Q: How does a small protein grip a site that is part exposed strand edge, with backbone groups to satisfy, and part helix, with greasy and charged side chains intermingled? The target is an archaeal KEOPS complex subunit, and its partner is a 75-residue minibinder.

Target sequence: MGSTEVEIIWNGPKSRAELLLSAIAPDDPESFSYEIVDLDETSRLIIKVISKNLNTIRSTIDDILVCLAAANTSLDVVEEK

Starting binder: SPEDYLIEYLDYEEVDENGNPLPGRRLLLRARFPDGVTIEVVEPPDMSPEEASRLFIAFVRRYIRLDPTLRAELQ

The two are predicted to dock like this:
């Protein structure tokens, strides 16, 4: 089986994109790649996971989705005050 | 209502280093959610379309179950 590629993309304000990235990024960049692309009034957080192992893909993406959902929920609560 | 999220099945055309199309077609599976998140799976070369779809749906369902706003709209 060849490499599987999954992308998770989030669009929104840069300050929030940076907070989301800090919540999900490991210290080891070899596990996945990430990038924040600055646009005029918004930003795009792009997370790519590429692996030859499907179990690694499933567990890695699951961890990212858990962190992303938790961070988004927490930030929604704080910002709506 | 469709503003909740959007699921797309798109033909994905692979190209070589020079921009020439490679033979065959691959699926790009994309789910866009109202919270700004997009999940994309490109059909791997060694994975059948059915397997790629199952993987993609698993991630979509996982995310919907994790986000209370999305769960409430889907019930």

A: The binder pairs its third strand with that edge and lays its second helix against the target's helix. All structures and binding effects here are computational predictions, with no experimental measurements behind them.

Q: What does T38R, in the binder's third strand, do?

A: It is expected to hurt. T38 makes a backbone hydrogen bond with target I9, which arginine could in principle keep. The mutant cannot be placed reliably, so the cause is unclear.

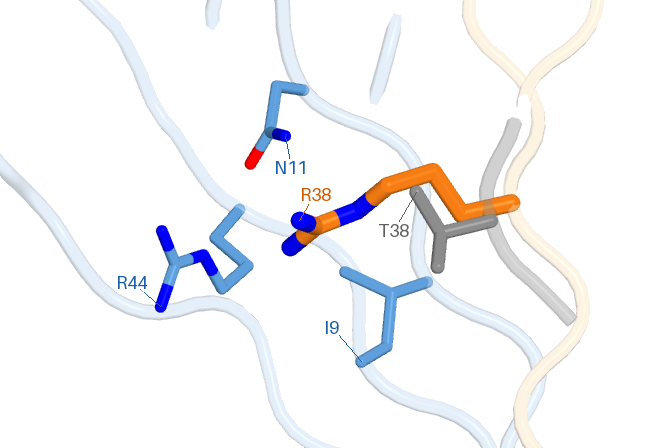
T38R near target I9, N11 and R44, with the old side chain gray, the new one orange and target residues blue. Dashes in these pictures mark polar contacts in a single prediction; the discussion ignores those that don't recur across predictions.

Q: What about V37R with D46N?

A: Predicted binding is reduced. Binder V37 rests against target L68, while loop residue D46 contacts target M1 and G2. The mutant's pose is uncertain; a charge beside leucine may be costly, but either mutation could be responsible.

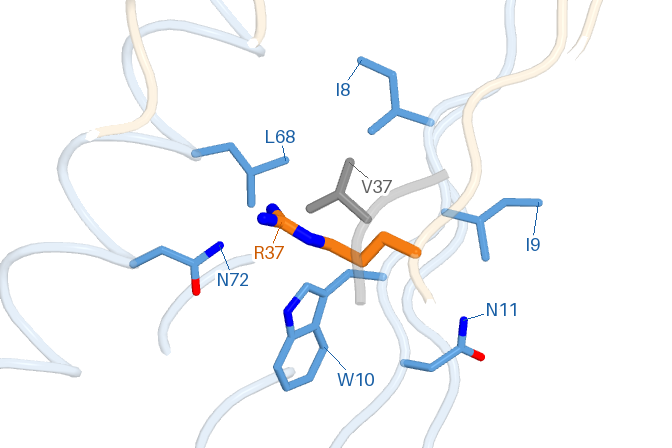
V37R overlaid on the earlier pose, near target W10, L68 and N72.

Q: And V37Y with R62I, in the second helix?

A: The effect is predicted to be negative, leaving the start as the running best. No dependable pose emerges. Tyrosine may crowd valine's place beside target L68, and isoleucine cannot reproduce R62's salt bridge with target D62.

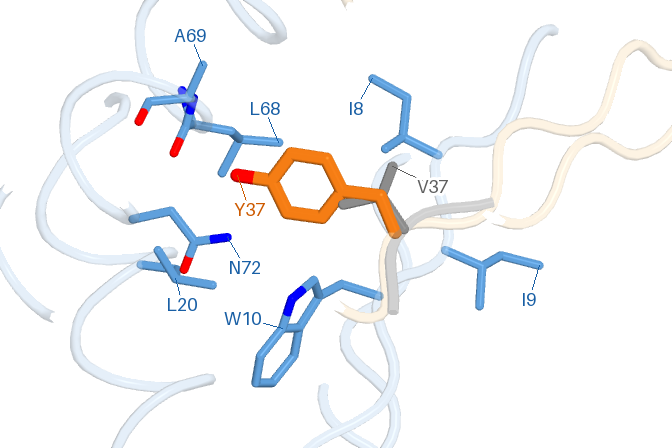
V37Y among target W10, L68 and N72.

Q: How does E40R with D67S fare?

A: Predicted binding is greatly improved, and this becomes the running best. Binder E40 puts a negative charge beside target E7; arginine keeps the backbone hydrogen bond and adds packing and a salt bridge there. In a loop, S67 grazes target A69, where D67 has no steady contact. Binder R26 and E43 also gain hydrogen bonds to target S3 and T4. Turning repulsion into attraction is a plausible explanation, though neither mutation is tested alone.

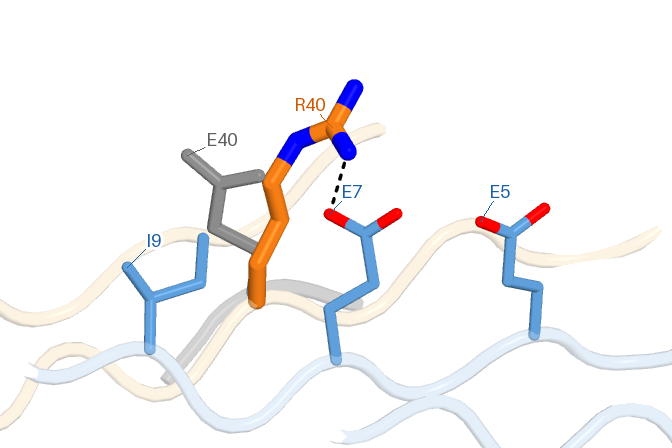
E40R beside target E5, E7 and I9.

Q: What comes of adding D46P and R62Y?

A: The modelled interface deteriorates. Tyrosine lies against target D62, L65 and V66 but gives up the salt bridge. Proline sits against target G2, which D46 only brushes, and the hydrogen bonds from binder R26 and E43 disappear. The added packing apparently fails to compensate.

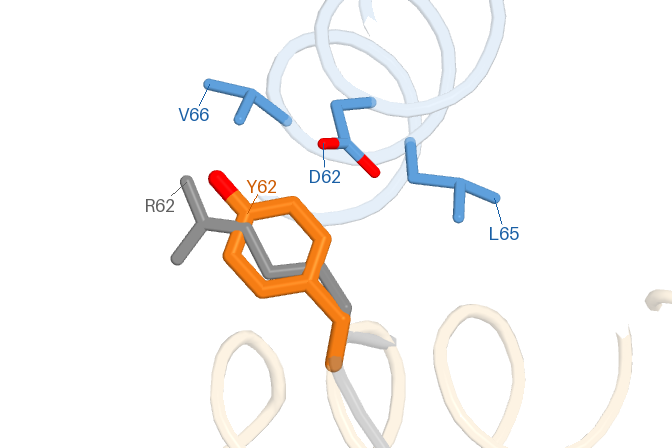
R62Y against target D62, L65 and V66.

Q: What about Y63W, in the second helix?

A: Predicted binding is essentially unchanged, so tyrosine stays. Both rings cover target L65, L68 and A69. Tryptophan lacks tyrosine's hydrogen bond to target N72, suggesting that this bond is dispensable.

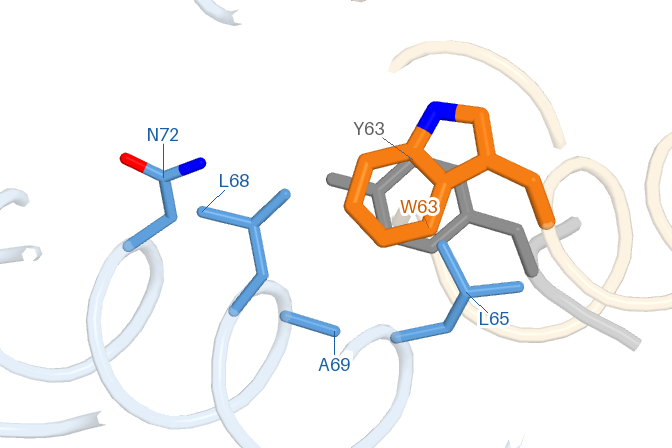
Y63W with target L65, L68, A69 and N72.

Q: And E43A, in the loop after the third strand?

A: It is expected to help, and joins the running best. Glutamate's hydrogen bond to target T4 gives way to a glancing contact with target S3, while binder I39 gains packing against target I8. Removing a negative charge near an acidic target strand may be useful, but the contacts offer no clear explanation.

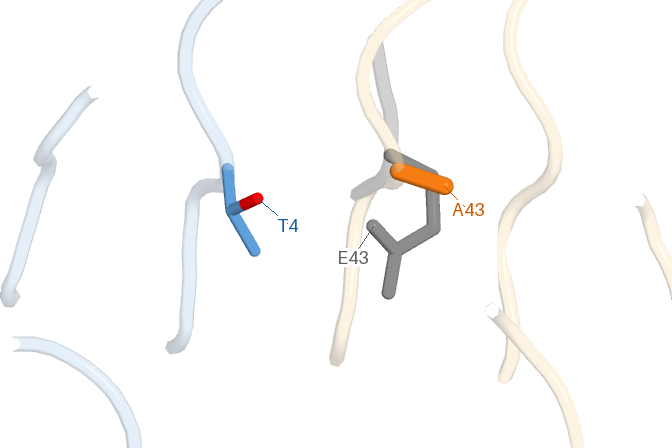
E43A beside target T4.

Q: What happens with V42K and P45S?

A: The predicted effect is neutral, and neither is kept. Lysine retains valine's backbone pairing with target E5 and adds a salt bridge to it, while serine loses proline's faint contact with target G2. An extra salt bridge need not pay, perhaps because water competes for exposed charges.

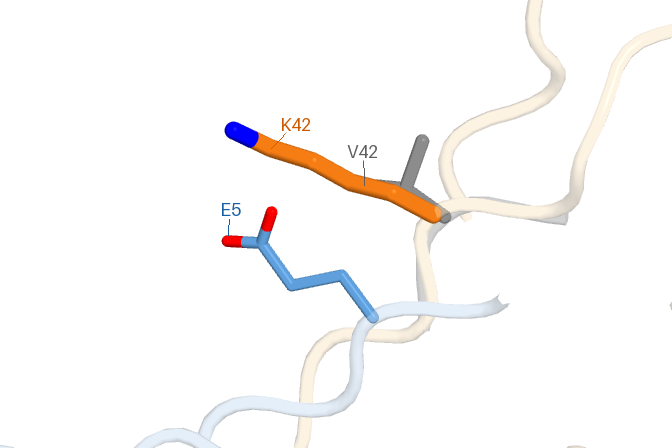
V42K beside target E5.

Q: How about P44N in the loop with L55Y in the second helix?

A: The modelled interface deteriorates sharply. P44 nestles against target G2, S3 and T4; asparagine swaps the T4 packing for a hydrogen bond. Y55 leans on target L54, one of three residues that leucine skims. Losing proline's rigidity may loosen the loop, although the pair leaves that unproven.

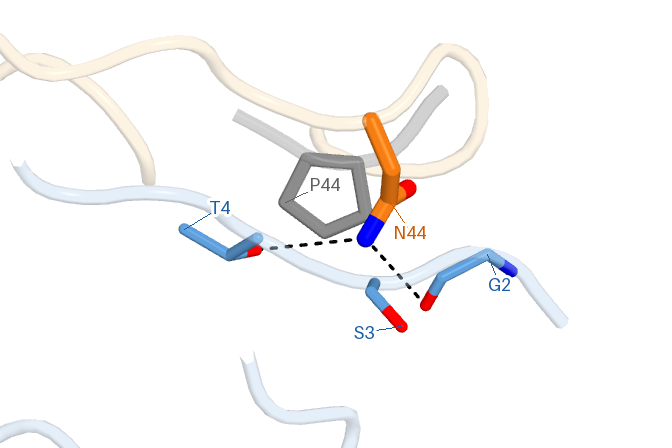
P44N alongside target G2, S3 and T4.

Q: What do L55K and R62W do together?

A: They are expected to hurt badly, and no reliable pose is found. Binder L55 lies near target T4, L54 and R58, so lysine might be repelled by that arginine. Tryptophan also cannot form the salt bridge with target D62.

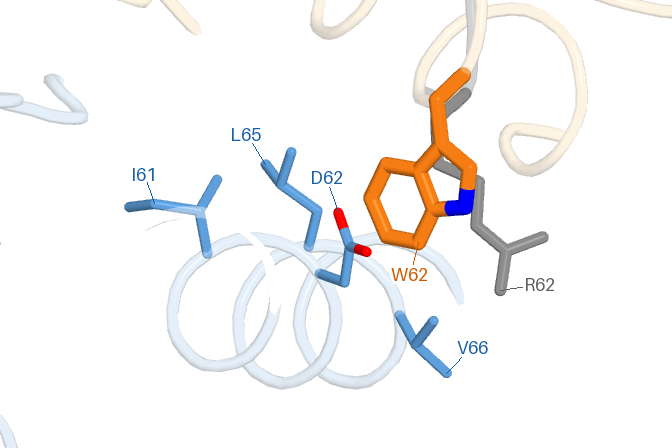
R62W near target I61, D62, L65 and V66.

Q: And L55Y with R62W?

A: Predicted binding is about the same, so the running best stands. Y55 packs against target L54 and hydrogen-bonds to its backbone. W62 trades the salt bridge for a hydrogen bond to target D62's backbone and packing across target D62, L65 and V66. This tolerance casts suspicion on P44N and L55K in the previous two mutants, though effects need not add simply.

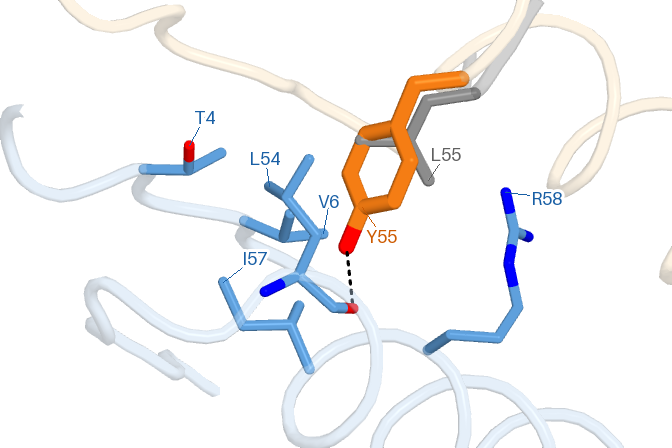
L55Y near target L54, I57 and R58.

Q: What about V41L, in the third strand, with Y63N?

A: The modelled interface is no better or worse, and neither is retained. Leucine reaches target T4 as well as valine's partner, target V6. Asparagine keeps target L65 but loses tyrosine's reach to L68 and A69. A gain might be offsetting a loss.

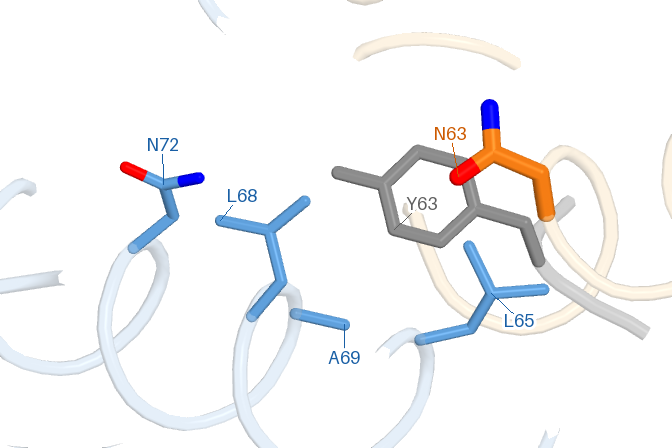
Y63N with target L65, L68, A69 and N72.

Q: How does V41M with E73M compare?

A: Predicted binding is improved, and both enter the running best. M41 spans target T4 and V6, where valine meets only V6, and binder D46 regains its hydrogen bond to target G2. Position 73, in the binder's third helix, has no steady target contact before or after. Flexible methionine fitting against the strand seems the likelier cause, but an indirect contribution from E73M remains possible.

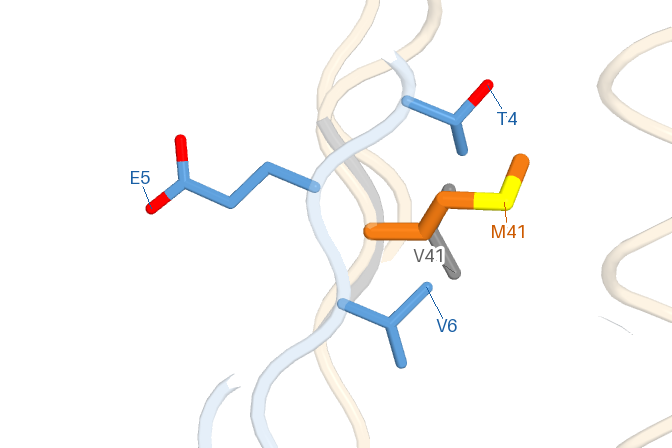
V41M beside target T4, E5 and V6.

Q: What does D35F do, in the loop before the third strand?

A: Its predicted effect is negative. Aspartate skims target W10 and N72, and phenylalanine merely skims target N11 and N72. Despite contacts gained elsewhere, the ring presumably finds too little shelter from water.

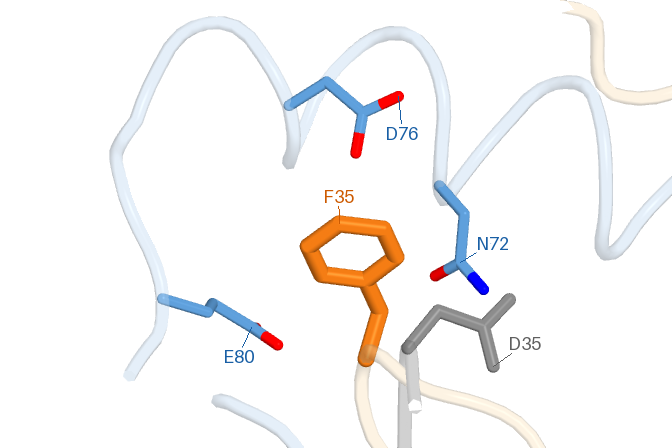
D35F near target N72, D76 and E80.

Q: And M41I with F59Y, in the second helix?

A: Predicted binding is greatly reduced. Isoleucine keeps target V6 but loses T4. F59 sits against target I57, R58 and I61, and tyrosine loses the I57 contact. Its hydroxyl may suit this largely greasy patch poorly, though isoleucine's shorter reach could also matter.

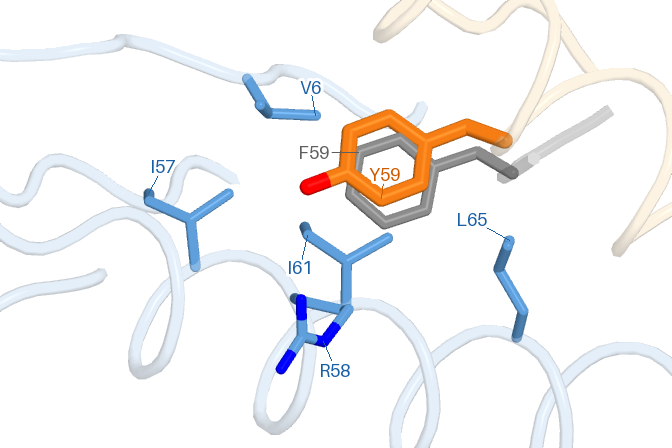
F59Y among target V6, I57, R58, I61 and L65.

Q: What about T38E?

A: Predicted binding is effectively unchanged, and threonine stays. Glutamate preserves the backbone bond to target I9 and adds packing there, while binder I39 loses target I8. The position seems to tolerate glutamate better than arginine.

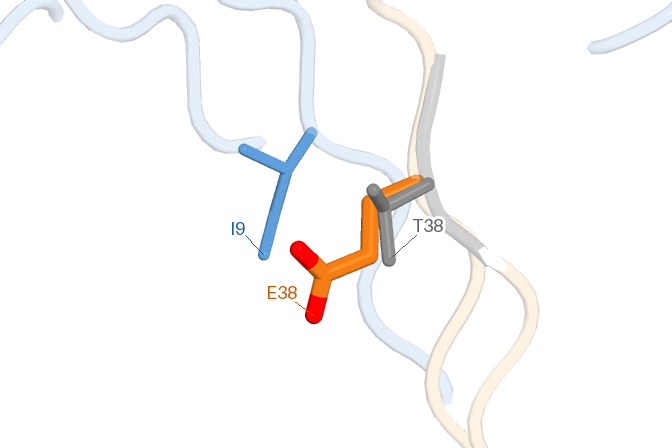
T38E beside target I9.

Q: Suppose Y63W is combined with T69H, in the third helix?

A: The pair is expected to hurt. Tryptophan covers the same three target residues as tyrosine, and histidine hydrogen-bonds to target D76, which threonine scarcely reaches. However, binder V37 and I39 lose packing against target L68 and I8. Since Y63W alone is neutral in an earlier background, T69H or the combination may be at fault.

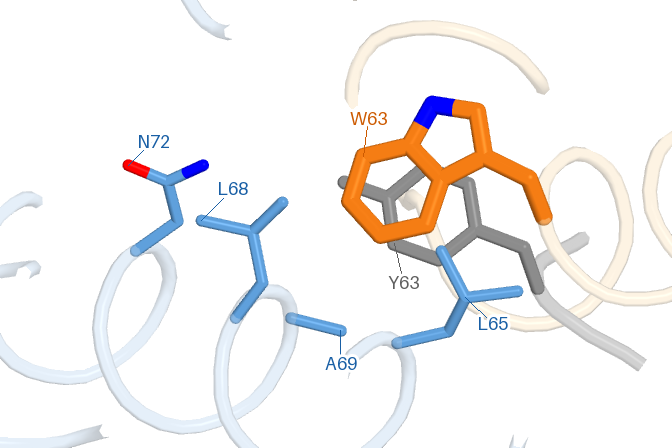
Y63W near target L65, L68, A69 and N72.

Q: What happens with M41K and the loop mutation M47L?

A: The predicted effect is strongly negative, with no trustworthy pose. Binder M41 covers target T4 and V6, and M47 touches target L54. Burying lysine's charge could be expensive, though leucine's different shape may contribute.

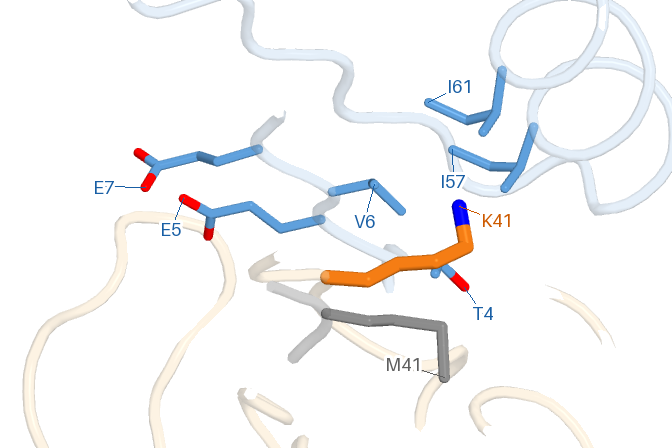
M41K overlaid on the earlier pose, near target T4, V6, I57 and I61.

Q: And M41N with Y63Q?

A: Predicted binding falls steeply, and the mutant's placement is unresolved. Polar amides replace the side chains covering target T4 and V6 and target L65, L68 and A69. An amide at binder position 63 is tolerated alongside L41, so losing hydrophobic character at 41, or at both positions, is the likelier problem.

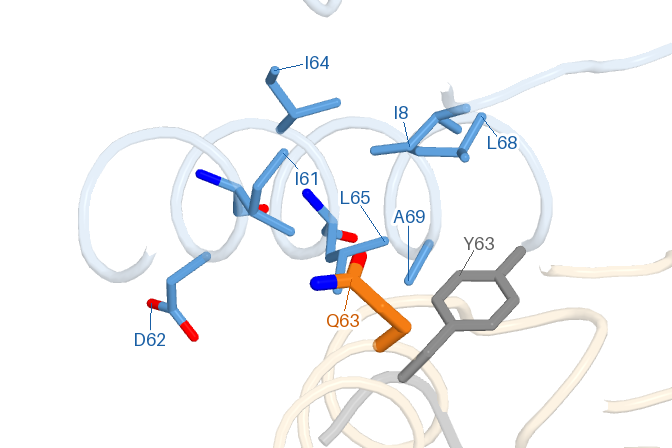
Y63Q overlaid on the earlier pose, near target L65, L68 and A69.

Q: Which design comes out best overall?

A: The one carrying E40R, V41M, E43A, D67S and E73M. Its predicted binding is greatly improved over the start, and its interface is modelled with confidence.

Final binder: SPEDYLIEYLDYEEVDENGNPLPGRRLLLRARFPDGVTIRMVAPPDMSPEEASRLFIAFVRRYIRLSPTLRAMLQ

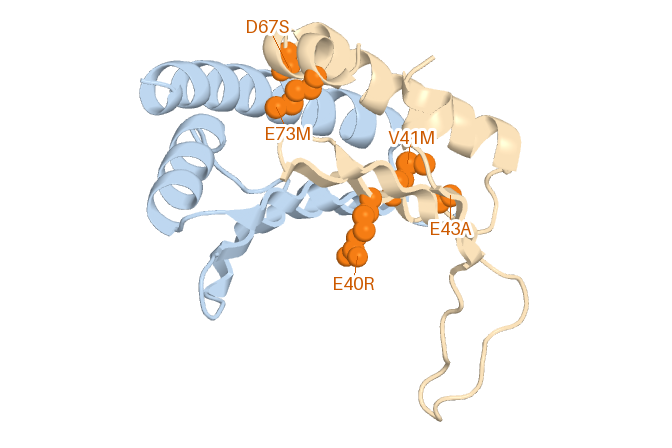
The final complex, with the target pale blue, the binder pale orange and side chains that differ from the start as orange spheres.

Q: So what does this target want from a binder?

A: The predictions favor a strand whose positions 38, 40 and 42 pair with the backbone of target I9, E7 and E5. The preferred design has arginine at 40 facing target E7, flexible hydrophobic methionine at 41, and alanine at 43 followed by proline. Binder V37, I39, M47, F59, Y63 and L66 supply hydrophobic and aromatic cover for the target helix. Binder R62 bridges to target D62, although tryptophan can substitute alongside Y55.

The predictions disfavor arginine at binder position 38 and phenylalanine at 35. Less certainly, because the mutations come in pairs, they argue against an acid at 40, polar or charged residues at 41, bulky replacements at 37, asparagine at 44, lysine at 55 and a hydroxyl on the ring at 59.